Biochemist: The target is a Roadblock/LAMTOR2 domain-containing protein from Pseudomonadota, and the binder is a minibinder of 94 residues.
Target sequence: MATLNEICKGILGDVEGAVGCAVVDLNSGLMLASAHSVPYFSQTYIDAVAAASVEMFRGKNIVAVEKLLASQRGVPVSKSIQEMQMTTAGTFHFMSVIPEKPDALVVLITSRKANLGMGWSALRRALGEIAPLCP
Starting binder sequence: SGLTEEQIKRVTRRLLRIFRRLLKEGGINDEKEIEKILRRLAYIAENVMLTVRNTAGDPEEKKEAIRKLAKFFGISRKVAKKFFDATLRELEKQ

Modelled complex:
């Protein structure tokens, strides 16, 4: 039986250009698993990416938008962001919650040479493997 | 990490025993709730060890790590701090 860290390592091997993978609890901000393929990626960097991801999915600005939408629609809106693709000068970030466990976020970080379709395909396959191992 | 698979398994078993004790001392006595919390720890123990080792040397990072642990496990900051410190001591024995 593979651990969460072993599954993260497997994702890195499935995607050309992959540099890091993490599983984050969006409710606490706690890193549940991580892996990286390059020695210059520090734990500080991975922690910073995780914190940024928590803010992007569940931060106060997103909550404010969700409250406005709820007011306009007359129904509750919460935890609404499911996936995010982010491109920086040096990296692609593929981010998805696990549908059946939406407080668990999976993040795959690649160089810009990665194929976007392959990155999403690998991430989505991994969601099925990660879900049973998340609390 | 810097630990072998055997070291990780050994430390995990010790942390499960320690955390059970700390949960009871902290007022959680329902065995079903304790087992749920320990199952959560078992799934993420290696990353808990990494978090503790990587944050222990900086008071602000340590404080933030303790807050995250407390929230994730649904326990008080006091219990989470005791668990953090116990985890660090177990890692230092390796």
């Amino acid at each position: 039986m593979a651990t969460l860290n072993e599954i993260c390592k497997g994702i890195l091997g499935d995607v050309e250009g992959a540099v890091g993978c993490a599983v984050v609890d969006l409710n606490s901000g706690l890193m549940l698993a991580s892996a990286h393929s390059v020695p210059y990626f520090s734990q500080t960097y991975i922690d910073a990416v995780a914190a940024a991801s928590v803010e992007m999915f569940r931060g106060k600005n997103i909550v404010a938008v969700e409250k406005l939408l709820a007011s306009q629609r007359g129904v509750p809106v919460s935890k609404s962001i499911q996936e995010m693709q982010m491109t920086t000068a040096g990296t692609f970030h593929f981010m998805s919650v696990i549908p059946e466990k939406p407080d668990a976020l999976v993040v795959l970080i690649t160089s810009r040479k990665a194929n976007l379709g392959m990155g999403w395909s690998a991430l989505r396959r991994a969601l099925g493997e990660i879900a049973p191992l998340c609390p | 990490s810097g630990l072998t698979e055997e070291q990780i398994k050994r430390v995990t078993r010790r942390l499960l025993r320690i955390f059970r004790r700390l949960l009871k001392e902290g007022g959680i006595n329902d065995e079903k709730e304790i087992e749920k919390i320990l199952r959560r720890l078992a799934y993420i123990a290696e990353n808990v060890m990494l978090t503790v080792r990587n944050t222990a040397g900086d008071p602000e990072e340590k404080k933030e790590a303790i807050r995250k642990l407390a929230k994730f496990f649904g326990i008080s900051r006091k219990v989470a701090k005791k668990f953090f410190d116990a985890t660090l001591r177990e890692l230092e024995k390796q």
Everything we discuss here is computed: the structures are models, and the outcomes come from a model's own scoring of the interface, not from a measurement. Trial 1 is Y43K, in the binder's helix 2. What happens?

Structural biologist: Predicted binding is improved, so K43 joins the parent. Y43 rests against the target's L133 and does little else. K43 keeps that contact, adds P135, and its side chain hydrogen-bonds to the target's backbone at P132 and C134. The binder's I44 also gains contact with P135. One drawback is that K43 lies near the target's K101, a like charge. The new hydrogen bonds probably outweigh that.

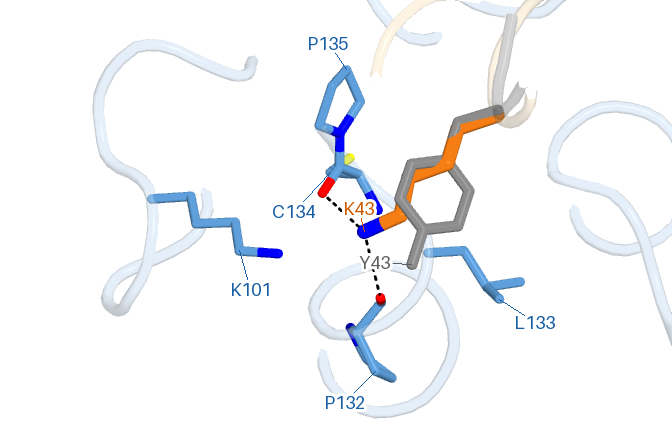
Close-up of Y43K, with the old side chain in gray, the new one in orange and the target's residues, including K101, L133 and P135, in blue. Throughout, dashed lines are the polar contacts of just the one model drawn; the text follows the consensus of the predictions, so the two can differ.

Biochemist: Trial 2 stays at that position with K43W, trading a charged chain for a large aromatic one. Does it help?

Structural biologist: Predicted binding is essentially unchanged, and the parent keeps K43. W43 reaches more of the target, touching L4, L32, L133, C134 and P135, and it hydrogen-bonds to the backbone of L133. It also leaves the neighborhood of K101's charge. Against that, the binder's I44 and F72 both lose P135. My inference is that the large ring takes over surface its neighbors were already using, so little is gained overall.

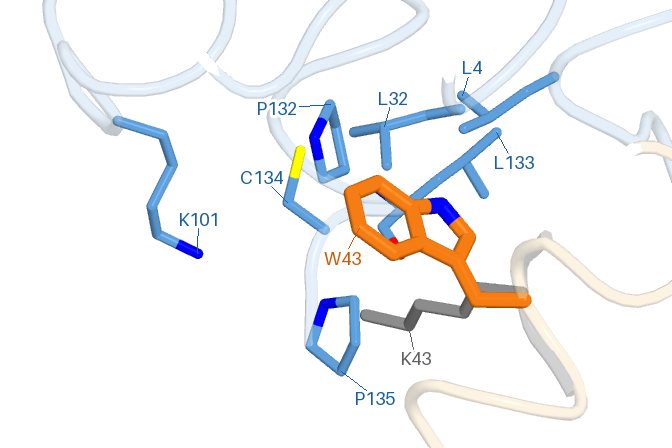
Close-up of K43W, with the target's L4, L32, K101, L133 and P135 among the residues drawn.

Biochemist: Trial 3 is R40F, one turn earlier in helix 2. How does phenylalanine do there?

Structural biologist: It comes out behind in the prediction, and R40 stays. Both R40 and F40 lie against the target's P135, so the direct contact looks much the same. The difference shows up next door: K43 loses its hydrogen bonds to the backbone of P132 and C134, along with its contact with P135. Perhaps the bulky ring competes with K43 for the same small patch.

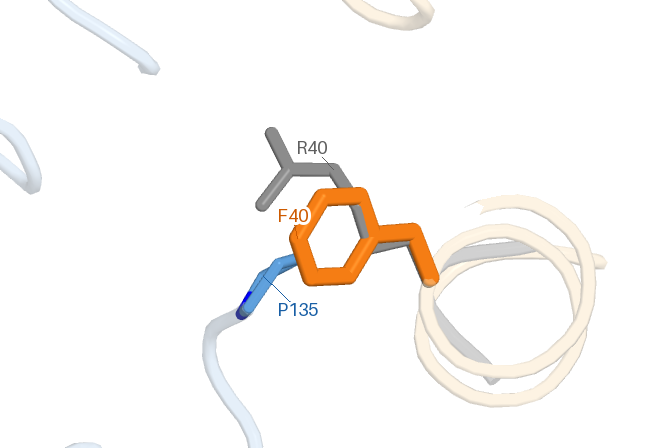
Close-up of R40F beside the target's P135.

Biochemist: Trial 4 is N47T, also in helix 2. It swaps one small polar residue for another. Is that tolerated?

Structural biologist: No, computed binding goes down sharply, and N47 remains. In the parent, N47 hydrogen-bonds to the target's backbone at M31 and packs against L32 and A33. T47 has no hydrogen bond to the target and touches D25, L30 and L32 instead. The whole binder also shifts in the model, so this one side chain can't account for the entire drop. Threonine is shorter and has no amide, which may be why the hydrogen bond is not replaced.

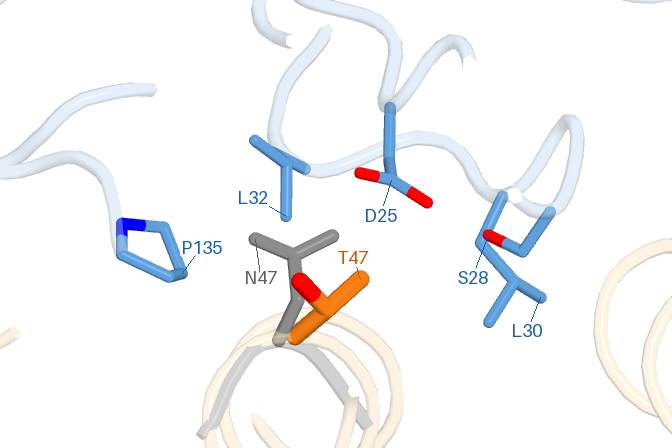
Close-up of N47T, the old binder laid onto the new pose, with the target's D25, L30 and L32 among the residues drawn.

Biochemist: Trial 5 moves to helix 3 with F72K. Can a lysine work at that position?

Structural biologist: Predicted binding is greatly reduced, and F72 is kept. F72 sits among the target's D25, L30, L32 and P135, a mostly greasy setting. With K72 the model no longer settles on a reliable placement, so there are no new contacts to interpret. A lysine might have paired with D25's negative charge, but burying a charged chain among nonpolar neighbors is likely costly.

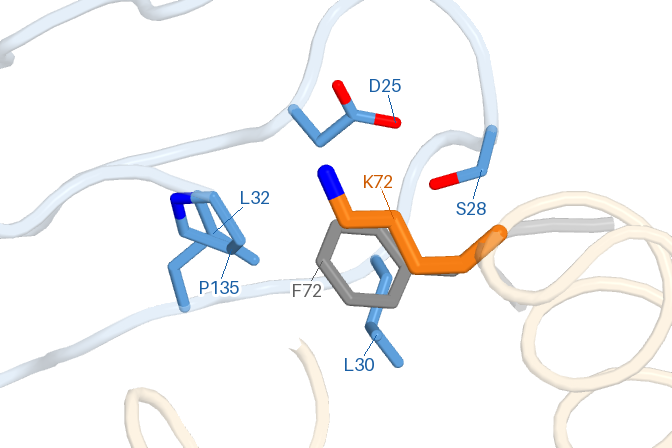
Close-up of F72K, with the target's D25, L30, L32 and P135 among the residues drawn.

Biochemist: Trial 6 is K68W, one turn earlier in helix 3. What does the tryptophan do?

Structural biologist: It falls far behind in the prediction, so the parent holds on to K68. That lysine lies along the target's G29 and L30, in a loop. The model can't place the W68 variant with confidence, so its contacts tell us nothing. A rigid, bulky ring may simply fit poorly where a slim, flexible chain lay.

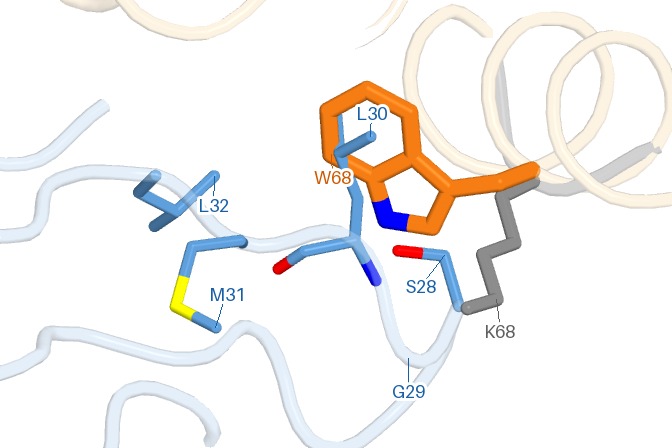
Close-up of K68W, the variant laid onto the earlier design's pose, with the target's G29 and L30 among the residues drawn.

Biochemist: Trial 7 returns to position 72 with F72T, which is small, polar and uncharged. Does that suit the site?

Structural biologist: Computed binding drops by a wide margin, and F72 stays. T72 does hydrogen-bond to the target's D25 and S28, yet of the greasy contacts it keeps only L30, losing L32 and P135. K43 loses P135 as well. The likely reading is that two hydrogen bonds don't repay the lost aromatic surface.

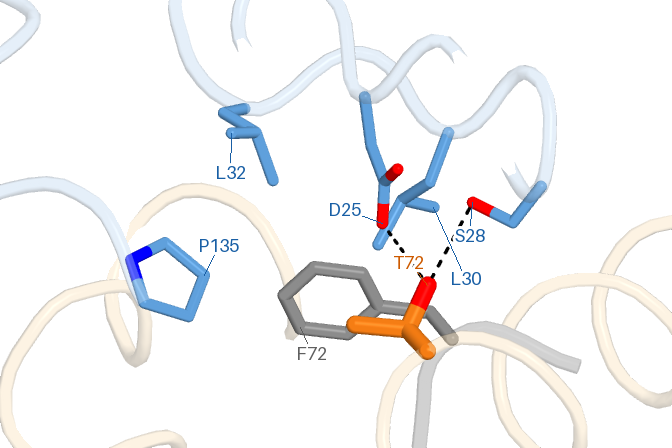
Close-up of F72T, with the target's D25, S28, L30 and L32 among the residues drawn.

Biochemist: Trial 8 is K71Y, right beside it in helix 3. What changes?

Structural biologist: Predicted binding is reduced, and K71 is retained. K71 packs against the target's N27 and S28 and hydrogen-bonds to the backbone of N27. Y71 still packs against both residues but has lost that hydrogen bond. Elsewhere, N47 gains one to S34, while K43 loses its bond to the backbone of P132. The missing bond at N27 is a plausible reason for the decline.

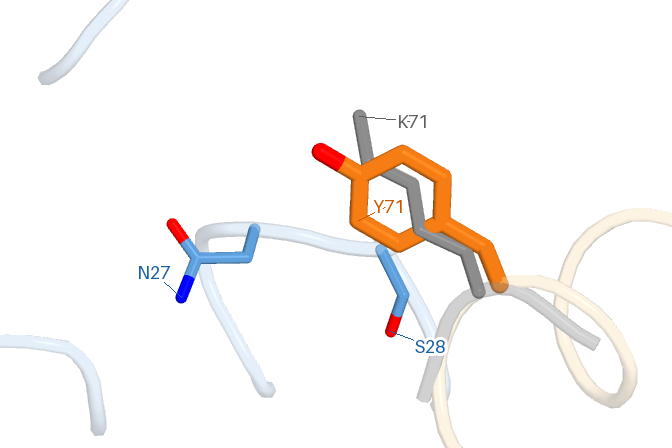
Close-up of K71Y beside the target's N27 and S28.

Biochemist: Trial 9 is F72S, with an even smaller polar side chain. Where does that land?

Structural biologist: Far behind the parent in the prediction, so F72 stays once more. S72 hydrogen-bonds to the target's D25 and touches L30, but L32 and P135 are gone. K43 also loses P135 and its bond to the backbone of C134. As with threonine, the side chain is probably too small to fill the space phenylalanine occupied.

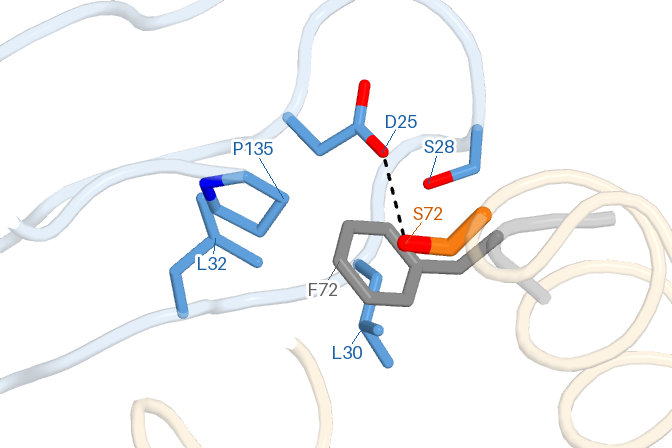
Close-up of F72S, with the target's D25, L30, L32 and P135 among the residues drawn.

Biochemist: Trial 10 is K43N, which shortens the side chain and removes its charge. Is that a fair exchange?

Structural biologist: It comes out ahead in the prediction, and N43 enters the parent. On paper it has fewer contacts: N43 packs against the target's L133 and hydrogen-bonds to that residue's backbone, while I44 loses P135. It no longer places a positive charge near K101, which may help. That can't be the full story, though, since W43 also removed the charge without any gain. The contacts leave part of this result unexplained.

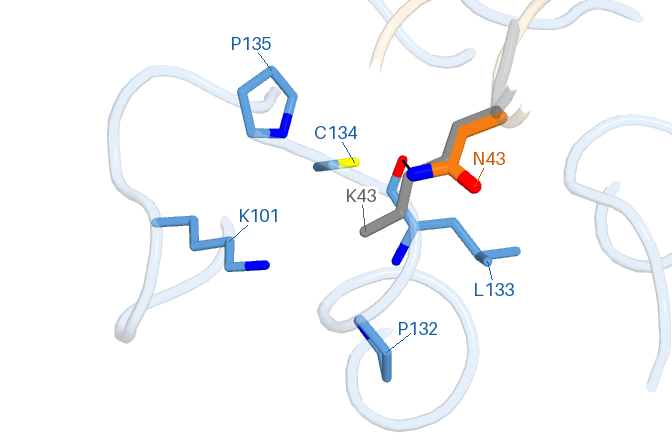
Close-up of K43N, with the target's K101, P132, L133 and P135 among the residues drawn.

Biochemist: Trial 11 is K68T, on the parent that now carries N43. Does a small side chain work at 68?

Structural biologist: Predicted binding falls heavily, and K68 stays. T68 still touches the target's L30 and picks up S28, but loses G29. That is a modest change in contacts for such a large drop, so they don't fully explain it. Threonine's shorter reach may be part of the reason.

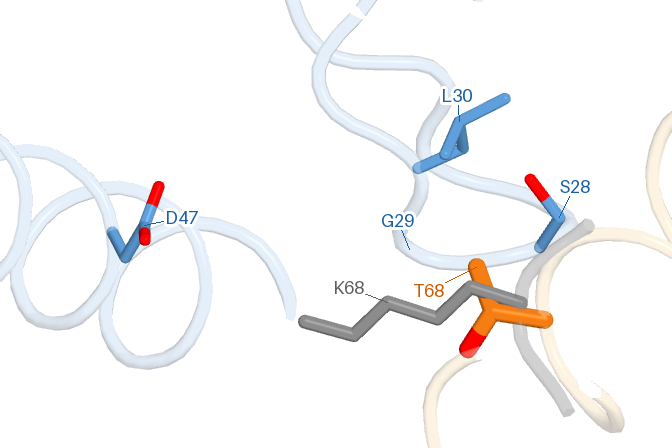
Close-up of K68T, with the target's S28, G29 and L30 among the residues drawn.

Biochemist: Trial 12 is T51V, further along helix 2. Does it matter?

Structural biologist: Predicted binding holds level, and T51 stays in the parent. T51 makes only marginal contact with the target's M31, and V51 makes no lasting contact at all. With so little at stake, a neutral result is unsurprising.

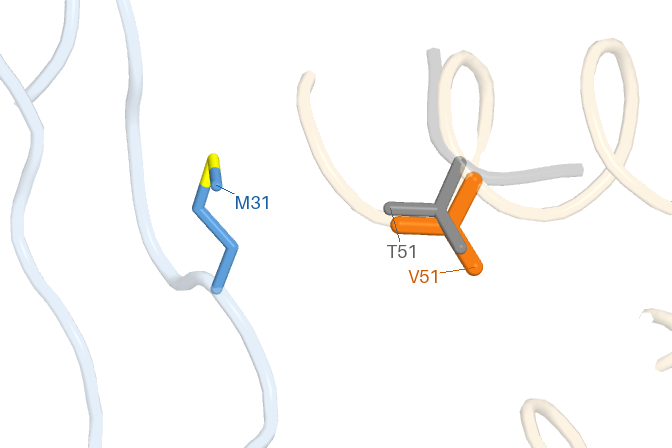
Close-up of T51V near the target's M31.

Biochemist: Trial 13 is F72Q, a longer polar chain than serine or threonine. Does the extra length rescue position 72?

Structural biologist: It doesn't; computed binding goes down by a large amount, and F72 remains. Q72 hydrogen-bonds to the target's D25 and S28 and packs against both, as well as L30. It still misses L32 and P135. N47 trades its bond to the backbone of M31 for one to N5, and E46 loses its contact with N5. Length alone evidently doesn't replace a nonpolar ring here.

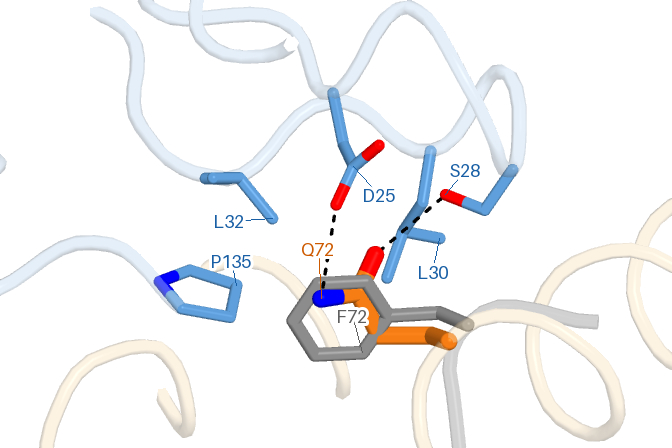
Close-up of F72Q, with the target's D25, S28, L30 and L32 among the residues drawn.

Biochemist: Trial 14 is N47Q, which keeps the amide but lengthens the chain. What does the model make of it?

Structural biologist: Predicted binding is improved, and Q47 becomes part of the parent. N47 hydrogen-bonds to the target's backbone at M31 and packs against M31, L32 and A33. Q47 keeps all three packing contacts and changes its hydrogen bonds, now reaching the side chains of N5 and S34 and the backbone of S34. The extra length probably lets the amide reach these polar partners.

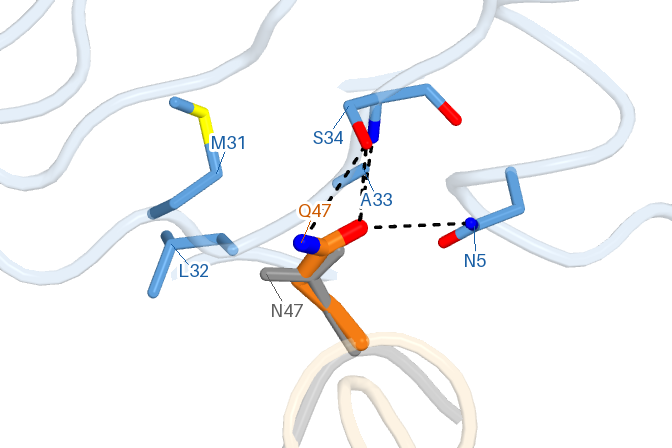
Close-up of N47Q, with the target's N5, M31, L32, A33 and S34 drawn.

Biochemist: Trial 15 repeats F72T, now alongside N43 and Q47. Does the new background change the answer?

Structural biologist: Predicted binding is still reduced, though by less than before, and F72 stays. T72 again bonds to the target's D25 and S28 and keeps L30 while losing L32 and P135. K68 gains S28, and N54 loses Q43. The improved parent may cushion the loss, but the contacts don't show how.

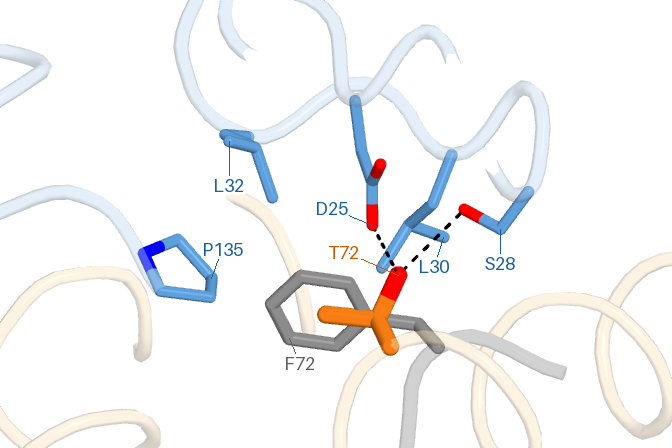
Close-up of F72T on the newer parent, with the target's D25, S28, L30 and L32 among the residues drawn.

Biochemist: Trial 16 is F72Y, which keeps the ring and adds a hydroxyl. How does it compare?

Structural biologist: The prediction barely separates the two, so F72 remains by default. Y72 touches the same four target residues: D25, L30, L32 and P135. The aromatic ring seems to be what counts, with the hydroxyl neither helping nor hurting.

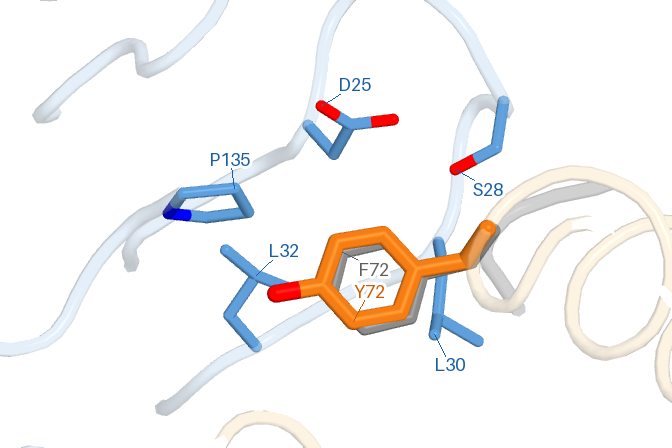
Close-up of F72Y, with the target's D25, L30, L32 and P135 among the residues drawn.

Biochemist: Trial 17 tries F72K again on the current parent. Is lysine any better received?

Structural biologist: Computed binding collapses as it did before, and F72 is kept. The model again finds no dependable placement for K72. The same mutation fails in both backgrounds, which fits the idea that a charged chain is a poor substitute for the ring.

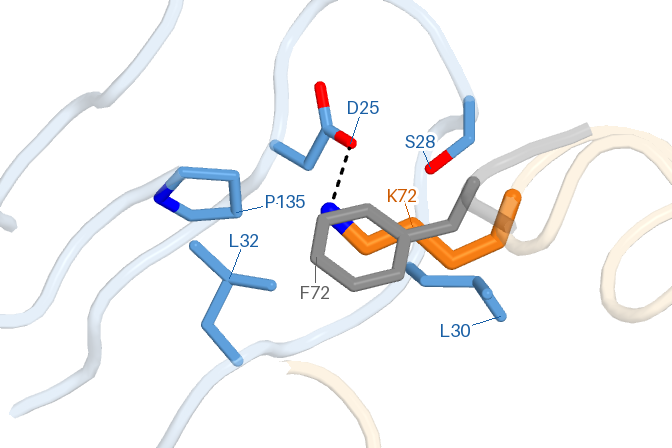
Close-up of F72K on the newer parent, with the target's D25, L30, L32 and P135 among the residues drawn.

Biochemist: So which design finishes on top, and what does this target want from a binder?

Structural biologist: The best is the parent from trial 14, which differs from the start by Y43N and N47Q and is predicted to bind far better.
Final binder sequence: SGLTEEQIKRVTRRLLRIFRRLLKEGGINDEKEIEKILRRLANIAEQVMLTVRNTAGDPEEKKEAIRKLAKFFGISRKVAKKFFDATLRELEKQ

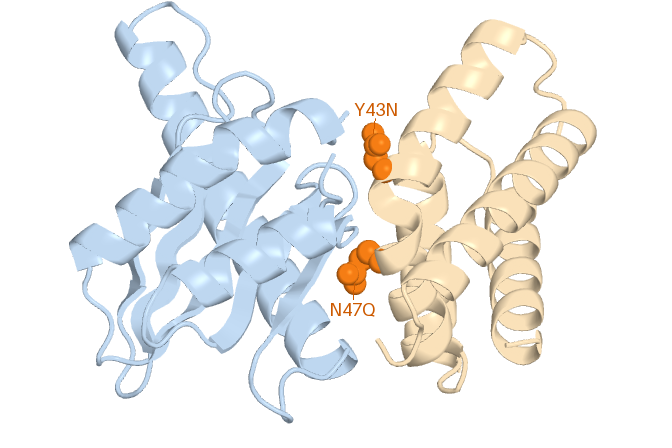
The whole final complex, with the target in pale blue, the binder in pale orange and the side chains that differ from the start as orange spheres.

Structural biologist: The predictions favor an aromatic residue at 72, set among the target's D25, L30, L32 and P135. Phenylalanine and tyrosine do equally well, while serine, threonine, glutamine and lysine all lose ground. At 47 they favor a glutamine, long enough to bond with N5 and S34 while packing on M31, L32 and A33; threonine does badly there.

Biochemist: And position 43, along with the lysines?

Structural biologist: At 43, a side chain that hydrogen-bonds to the target's backbone near L133 is favored, with compact asparagine ahead of lysine, though we can't say exactly why. Lysine is best kept at 68, beside G29 and L30, since both tryptophan and threonine fail there. It is also preferred at 71, where it bonds to the backbone of N27, and R40 is better than phenylalanine beside P135. Position 51 hardly matters. Above all, avoid trading the ring at 72 for polar bonds, or adding bulk at 40 or 68.